Nanobody substitutions against a 2'-5' RNA ligase superfamily protein

The target is a 2'-5' RNA ligase superfamily protein from Bacillota.

Target sequence: MRKDICAIWILDESTNQKLNEVRGALDVFGIEHGPIYGHITFANLIDIDVDEVLPYTRKFAQGKKSFDINCSALSLLSANCIACIPSVSRKLLRYYEEYHKEFDSYCNMWTRADLELWLPHISLYGSETEDMGAIIREMTDRFHQFKGKVVRLELSIVNENDFEIIYSYDLE

Starting nanobody, numbered sequentially rather than by an antibody scheme: QLQLVESGGGLVQAGGSLRLSCTASGSYLLAGWFRQGPGKEREFVAVIRASDDSTYYVDSVKGRFTISRDNAKNTLYLQMNSLKSEDTAVYYCAADRDVDDPRRYWGKGTRVTVSS

A model of the two together, with the target as the first chain:
Amino acid sequence: MRKDICAIWILDESTNQKLNEVRGALDVFGIEHGPIYGHITFANLIDIDVDEVLPYTRKFAQGKKSFDINCSALSLLSANCIACIPSVSRKLLRYYEEYHKEFDSYCNMWTRADLELWLPHISLYGSETEDMGAIIREMTDRFHQFKGKVVRLELSIVNENDFEIIYSYDLE
Amino acid sequence: QLQLVESGGGLVQAGGSLRLSCTASGSYLLAGWFRQGPGKEREFVAVIRASDDSTYYVDSVKGRFTISRDNAKNTLYLQMNSLKSEDTAVYYCAADRDVDDPRRYWGKGTRVTVSS
């Protein structure tokens, strides 16, 4: 069966807690928010056979250890997305390149390796209607660089209205 | 939803030129062209970044194909020169709307046939 699929690194609870403190700025604007689902996307695979990508991802994940990231900056990635930007460590880059040895031709344009456009990021808030400039200004008062941790890999089917996790691997 | 509509495909002799167009119904981060030849997988051809019009090409088309945009019409173009039989494919316009949207948006495709 052919599906749109995302591959993501999942952050630990301590990292999510620090990111949620930054997202507390949303309270100033009366915006309700749940806890962050802290993640870094490293591939968006479009119209791909699940039966091919799932075993590949399982093999890719086996034996990998949890790893640190440095949550280094905040940015507006677009008019509609505020994100935390991790520093690009050698491990983050090497794992990205390793995963993209297969199926890179299926990736959307910003995640595919052959275009060199991938910008790892952790989405904090998205809106088409809110004053994103005011929100990020308030968030920067709460943000200081900190060390976070990646602890899990997930592979999910992207449906019209939701995501369906089809593989989860706790890093060692 | 972002909609993409291609036009400009057709039959052309080797060595000839053709210009494809794609009109988008909204904004995007990246847009470009992919193609699928007979019995082949869909492959990247060219992409342009909306913010600064920087461009990227697959090696096999460098120097022959040019991607460009008309921002006022929200339309991107692929100028294809020095066409070869291996350029025969269905050409698809594609866009990534934003980094927080994991989907890619596709047009329905326009057929290009390069004859000898």
């Amino acid at each position: 069966m052919r599906k749109d699929i995302c591959a993501i690194w999942i952050l630990d609870e301590s990292t999510n807690q620090k990111l949620n403190e930054v997202r507390g700025a949303l309270d100033v604007f009366g915006i309700e928010h749940g806890p962050i689902y802290g993640h870094i996307t490293f591939a968006n695979l479009i119209d791909i056979d699940v039966d091919e990508v799932l075993p590949y991802t399982r093999k890719f994940a086996q034996g990998k250890k949890s790893f640190d990231i440095n949550c280094s900056a905040l940015s507006l990635l677009s008019a509609n997305c505020i994100a935390c930007i991790p520093s690009v460590s050698r491990k983050l880059l090497r794992y990205y390149e390793e995963y993209h040895k297969e199926f890179d031709s299926y990736c959307n344009m910003w995640t595919r390796a052959d275009l060199e456009l991938w910008l790892p990021h952790i989405s904090l808030y998205g809106s088409e209607t809110e004053d994103m400039g005011a929100i990020i200004r308030e968030m920067t008062d709460r943000f200081h660089q900190f060390k976070g941790k990646v602890v899990r890999l997930e592979l999910s089917i992207v449906n019209e209205n939701d995501f369906e996790i089809i593989y989860s691997y706790d890093l060692e | 939803q972002l909609q993409l509509v291609e036009s400009g495909g057709g039959l052309v002799q080797a060595g000839g030129s053709l210009r494809l167009s794609c009109t988008a119904s909204g904004s995007y981060l990246l847009a470009g062209w992919f193609r699928q030849g007979p019995g082949k997988e869909r492959e990247f051809v060219a992409v342009i970044r909306a913010s600064d019009d920087s461009t990227y090409y697959v090696d096999s088309v460098k120097g022959r194909f040019t991607i460009s945009r008309d921002n006022a019409k929200n339309t991107l173009y692929l100028q294809m020169n020095s066409l070869k039989s291996e350029d025969t494919a269905v050409y698809y316009c594609a866009a990534d709307r934003d980094v927080d949207d994991p989907r890619r948006y596709w047009g329905k495709g326009t057929r290009v046939t390069v004859s000898s």

All structures are predicted, and every binding outcome is computed from their interfaces rather than measured.

Step 1 changes nanobody Leu30 to Pro in the first binding loop (CDR1), and Pro102 to Phe and Arg103 to Leu in the third (CDR3). The variant scores below the parent sequence, here the starting nanobody. Neither is placed reliably on the target, so contacts cannot explain the difference.

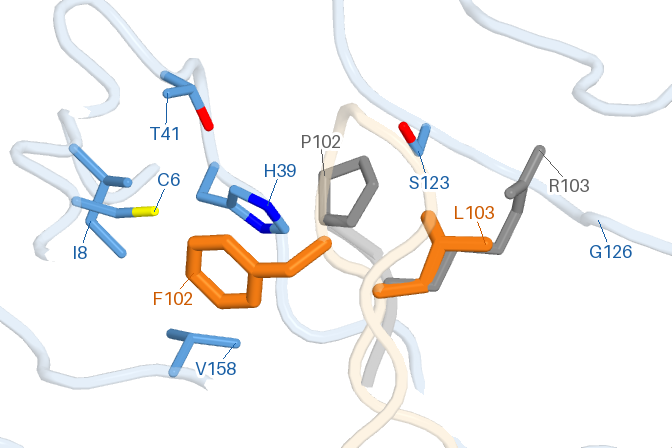
Arg103 to Leu and Pro102 to Phe near target His39, Thr41 and Val158, with the old binder overlaid on the new pose (old side chains gray, new orange, target residues blue). Each close-up shows one of several predicted models, with close polar atoms joined by dashes; the text goes by what most predictions agree on, which may be fewer bonds.

Step 2 combines Arg49 to Thr in CDR2 with Asp96 to Leu and Val99 to Ile in CDR3, and predicted affinity decreases. Removing two charges and adding aliphatic bulk leaves the binding mode unresolved.

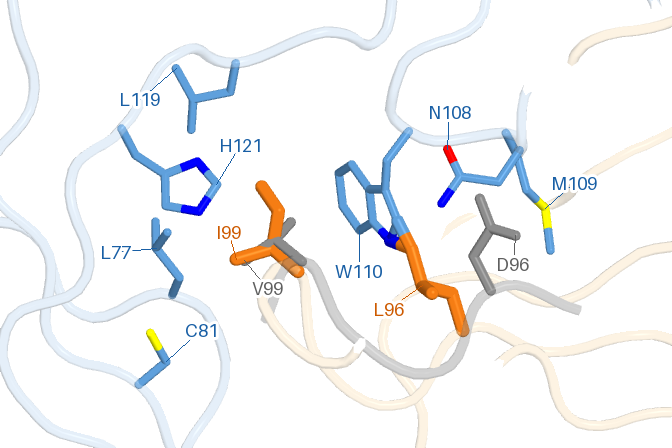
Val99 to Ile and Asp96 to Leu, with target Leu77, Met109 and Trp110.

In step 3, Asp98 to Ser, computed binding goes down. A small hydroxyl replaces a CDR3 carboxylate, but neither model is certain enough to assign it a partner.

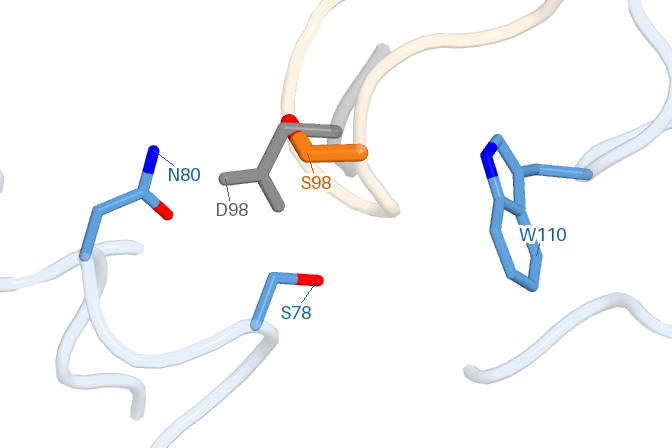
Asp98 to Ser, with target Ser78, Asn80 and Trp110.

Step 4 introduces Asp96 to Leu, Arg103 to Tyr and Arg104 to Ile, and the result is expected to be a weaker binder. This more hydrophobic CDR3 gives no dependable placement, and the three effects cannot be separated.

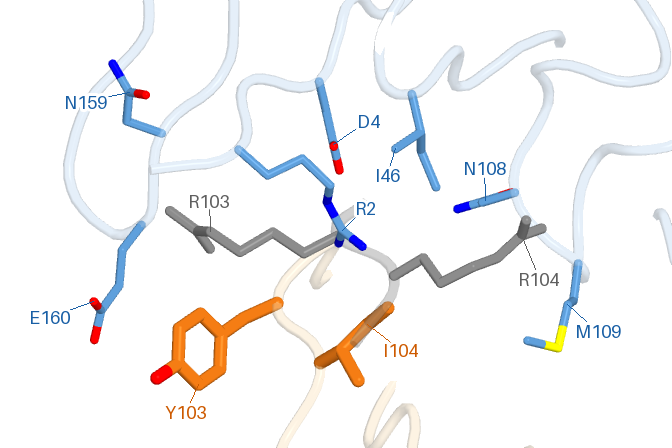
Arg103 to Tyr and Arg104 to Ile, with target Asp4, Ile46 and Glu160.

Step 5, Ala94 to Ile at the base of CDR3, is inferior by the score. The complex remains uncertain with the larger, branched side chain and offers no explanation.

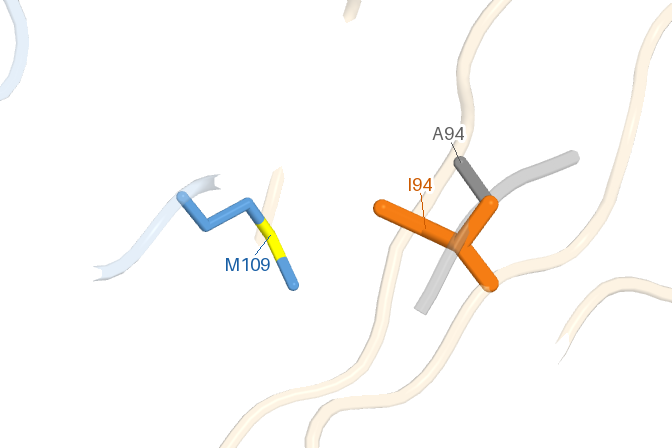
Ala94 to Ile, with target Met109.

With Asp96 to Pro, Asp98 to Ala and Val99 to Trp in step 6, predicted affinity decreases. CDR3 loses two acids and gains a backbone constraint and a large ring, without settling on a site.

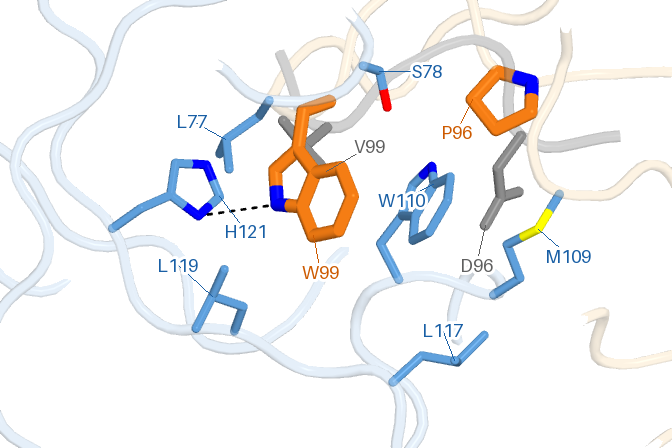
Val99 to Trp and Asp96 to Pro, with target Leu77, Trp110 and His121.

Step 7 changes Arg104 to Tyr and scores below the parent sequence, which is still the starting nanobody. No trustworthy contacts are available for either the charged or the aromatic side chain.

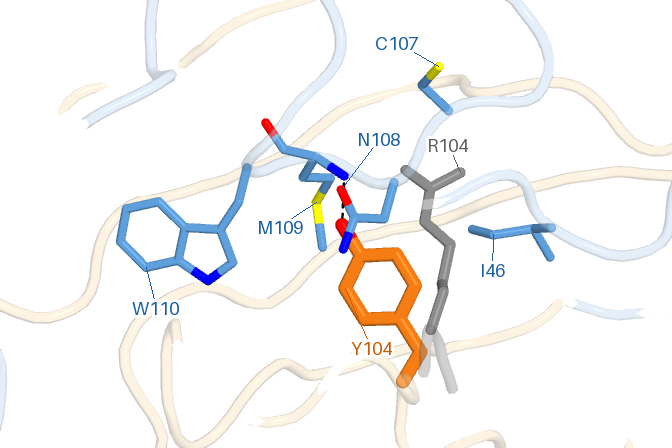
Arg104 to Tyr, with target Ile46, Asn108 and Met109.

Step 8 changes Leu29 to Phe in CDR1, and computed binding goes up sharply. The nanobody now has a well-defined position, with its Phe29 against target Trp110. A flat aromatic ring plausibly matches the indole better than branched leucine does and helps fix the orientation. In this arrangement CDR3 also meets target Trp110, so two loops engage the same residue. The substitution is carried forward into the parent sequence.

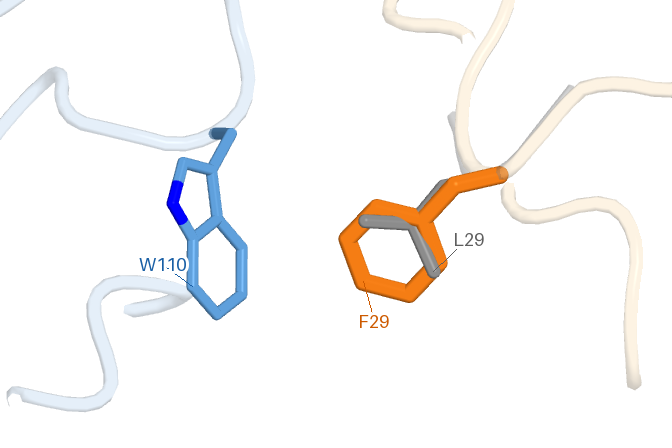
Leu29 to Phe, with target Trp110.

Step 9, Val99 to Ile, is expected to give a much weaker binder. Nanobody Val99 sits against target Leu77, Trp110 and His121. Isoleucine keeps these neighbors, reaches target Cys81 and adds a backbone hydrogen bond to target Trp110. Elsewhere, nanobody Arg104 loses its salt bridges to target Asp4 and Asp47. It instead contacts target Asn108 and the Cys107 backbone, and lies near the like charge of target Arg112. The extra carbon may shift the loop, so that local gains come at a greater electrostatic cost.

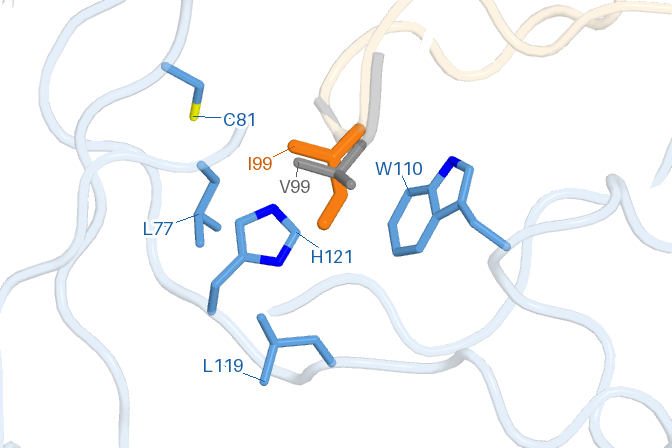
Val99 to Ile, with target Leu77, Cys81, Trp110 and His121.

In step 10, Asp96 to Asn, predicted affinity decreases steeply. Nanobody Asp96 lies against target Asn108, Met109 and Trp110 and hydrogen bonds to the backbone of the latter two, whereas the asparagine variant cannot be placed reliably. A neutral amide may hold this backbone less well than a carboxylate, at least with the rest of the loop unchanged.

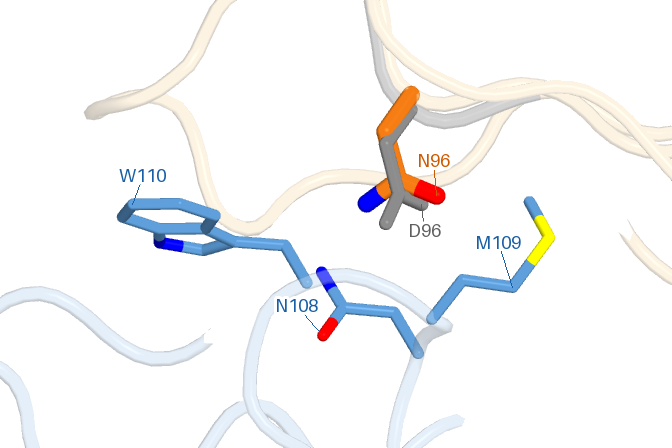
Asp96 to Asn, overlaid on the earlier pose, with target Asn108, Met109 and Trp110.

Step 11 applies Asp98 to Ser, now alongside Phe29, and scores far below the parent sequence. The aspartate hydrogen bonds to target Ser78, and with serine the binding mode becomes uncertain. The shorter side chain may miss that partner, or it may alter the conformation of the loop.

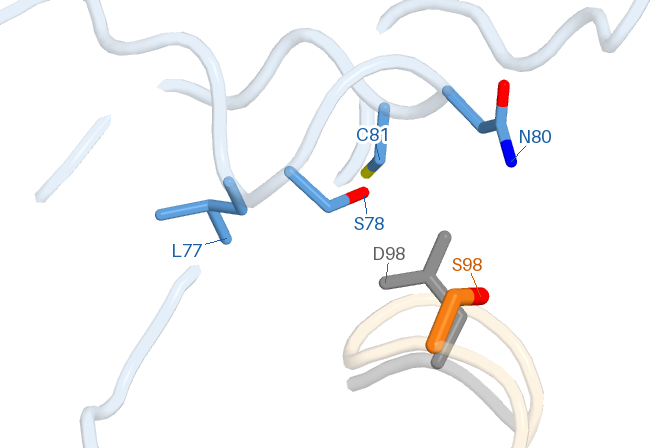
Asp98 to Ser, overlaid on the earlier pose, with target Ser78, Asn80 and Cys81.

Step 12 combines Arg49 to Val, Ala95 to Lys and Val99 to Leu, and computed binding goes down markedly. Nanobody Arg49 and Ala95 only graze target Leu117 and Met109, respectively, while Val99 rests on the patch around target Trp110. The variant has no clear placement. A long, charged lysine near methionine or a reshaped side chain at position 99 could be responsible, but no substitution is isolated.

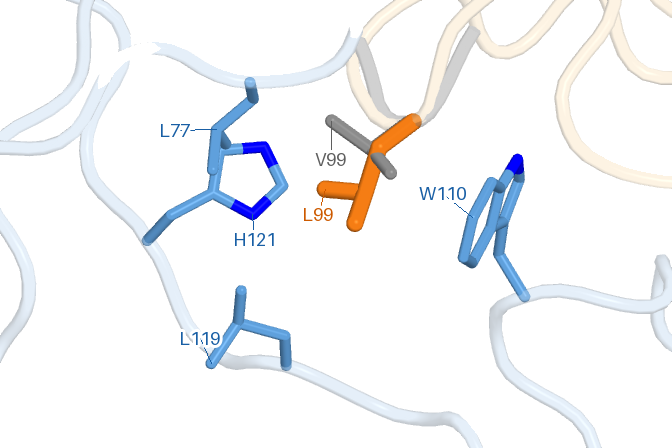
Val99 to Leu, with target Leu77, Trp110 and His121.

Step 13, Tyr56 to Asn just after CDR2, is far inferior by the score. The tyrosine leans on target Leu115, and its replacement leaves the complex poorly defined. A small polar amide probably cannot supply the nonpolar surface that suits this leucine.

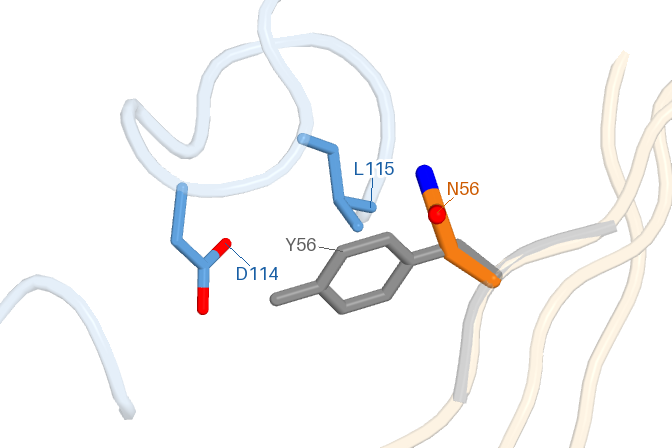
Tyr56 to Asn, overlaid on the earlier pose, with target Asp114 and Leu115.

Step 14 changes Pro102 to His, and predicted affinity decreases greatly. Proline contacts target Val158 and Phe163. Histidine retains both, adds target Cys6, Thr41 and Asn44, and hydrogen bonds to that asparagine. However, the nanobody framework loses the hydrogen bond from Glu41 to target Tyr106, the salt bridge from Arg42 to target Asp47, and the contact of Phe44 with target Arg112. Accommodating the larger ring may tilt the whole domain.

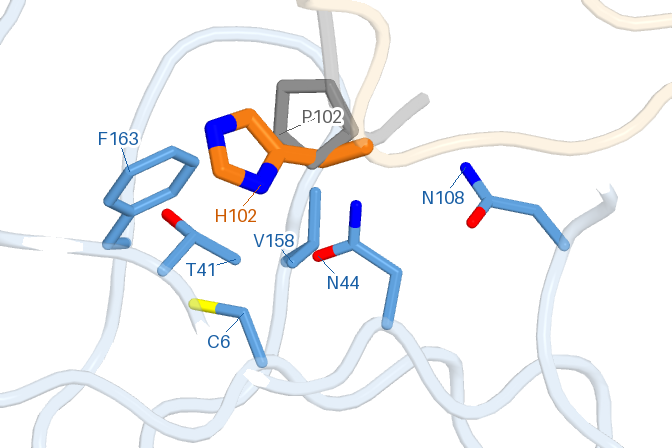
Pro102 to His, with target Cys6, Asn44, Val158 and Phe163.

Step 15 brings together Ala31 to Val, Gly32 to Trp and Ala94 to Pro, and the variant is expected to be a far weaker binder. All three small original residues lie at the edge of contact with target Met109, and no reliable arrangement survives their replacement. Crowding near the methionine and distortion of the nanobody's own strands are both possible causes.

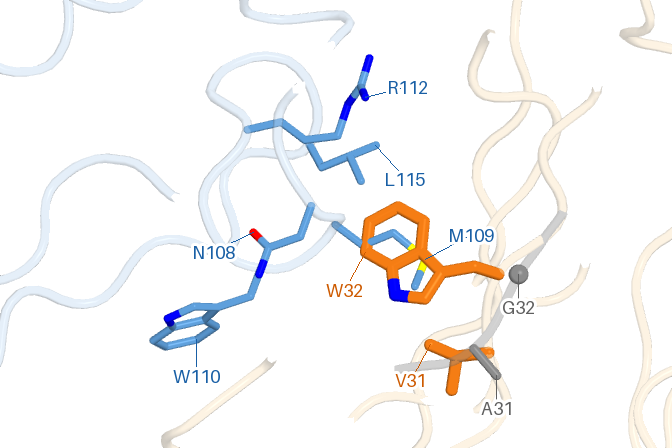
Gly32 to Trp and Ala31 to Val, overlaid on the earlier pose, with target Met109, Trp110 and Leu115.

In step 16, Arg103 to Asn, computed binding goes down sharply. Nanobody Arg103 hydrogen bonds to the backbone of target Glu160, while the variant's position is unresolved. Asparagine can also donate hydrogen bonds but may be too short to span the gap.

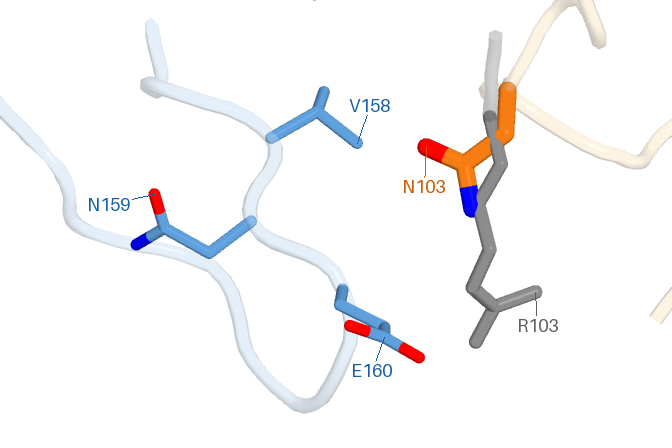
Arg103 to Asn, overlaid on the earlier pose, with target Val158, Asn159 and Glu160.

Step 17, Arg103 to Gly, scores far below the parent sequence. The side chain that reaches the target Glu160 backbone is gone, and placement is again uncertain. Together with step 16, this suggests that the length or positive charge of arginine matters here.

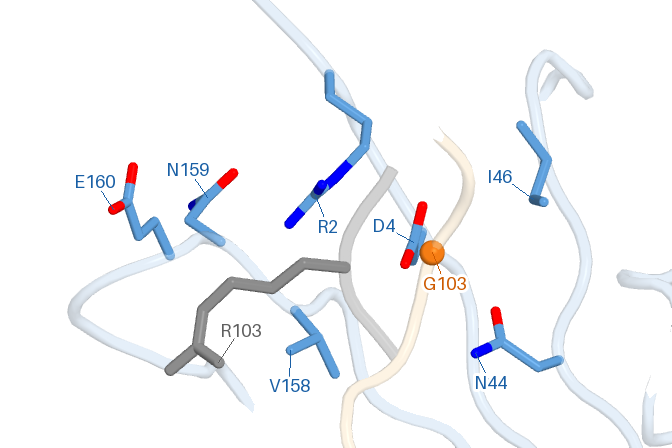
Arg103 to Gly, with target Val158, Asn159 and Glu160.

Step 18 combines Asp96 to Asn, Asp98 to Gly and Arg104 to Gln, and predicted affinity increases greatly. Nanobody Asn96 keeps the hydrogen bonds to the backbone of target Met109 and Trp110, though it no longer packs against the tryptophan. Nanobody Gly98 gives up the hydrogen bond to target Ser78 and only brushes it. Nanobody Gln104 lacks the arginine's salt bridges to target Asp4 and Asp47, but stays against target Ile46, gains contact with target Asn108 and Met109, and hydrogen bonds to the Met109 backbone.

Elsewhere in the nanobody, Phe29 now reaches target Ser78, Pro102 meets target Asn44, and Arg103 adds a hydrogen bond to the backbone of target Asn159. Because Asp96 to Asn alone scores far below the same parent sequence, its effect appears to depend on the accompanying substitutions. Glycine may let the loop relax while glutamine secures it, but their contributions are not separated. All three substitutions are kept.

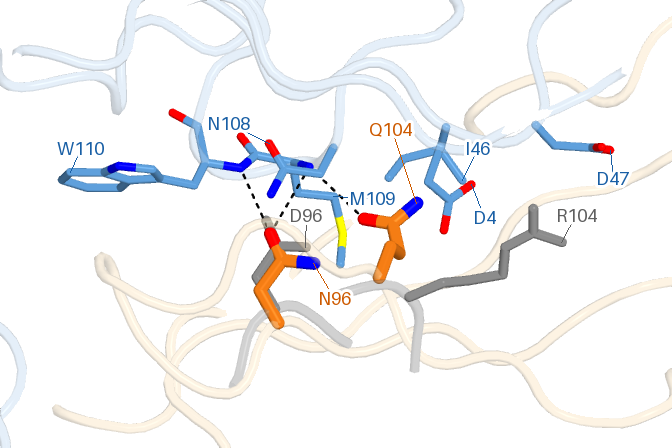
Asp96 to Asn and Arg104 to Gln, with target Asp4, Ile46, Asp47, Met109 and Trp110.

The best design overall carries Leu29 to Phe, Asp96 to Asn, Asp98 to Gly and Arg104 to Gln. It scores far above the starting nanobody, and its interface is predicted with confidence.

Final sequence: QLQLVESGGGLVQAGGSLRLSCTASGSYFLAGWFRQGPGKEREFVAVIRASDDSTYYVDSVKGRFTISRDNAKNTLYLQMNSLKSEDTAVYYCAANRGVDDPRQYWGKGTRVTVSS

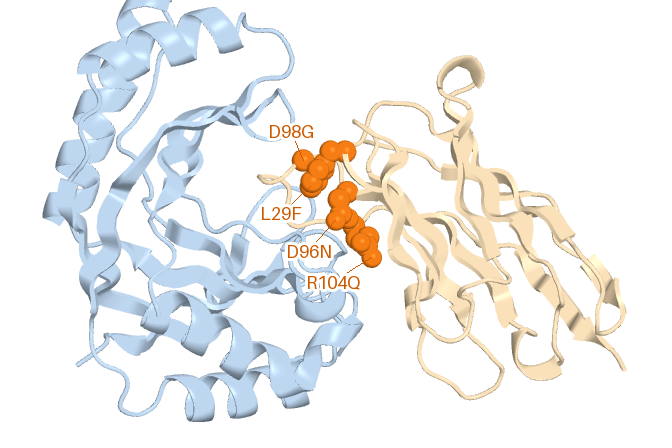
The final complex, with the target pale blue, the nanobody pale orange and side chains that differ from the start as orange spheres.

The predictions favor a binder that surrounds target Met109 and Trp110 with nonpolar side chains while hydrogen bonding to their backbone. An aromatic ring at nanobody position 29 has the clearest individual support. Nanobody Leu30, Phe34 and Val47 add hydrophobic contacts to target Met109, and compact Val99 fits against target Leu77, Trp110 and His121. Positions 96 and 104 supply the polar groups for the backbone, with Asn96 and Gln104 favored as a set with Gly98. Farther out, the models prefer nanobody Pro102 against target Val158 and Phe163, a long donor such as Arg103 for the target Asn159 and Glu160 backbone, and tyrosine over asparagine at position 56.

The predictions disfavor extra bulk at nanobody positions 99 and 102, shorter side chains at 103, the joint enlargement of 31, 32 and 94, and Asp96 to Asn or Asp98 to Ser made alone. They also argue against judging a substitution by its local contacts, since gains at one residue can accompany losses across the rest of the interface.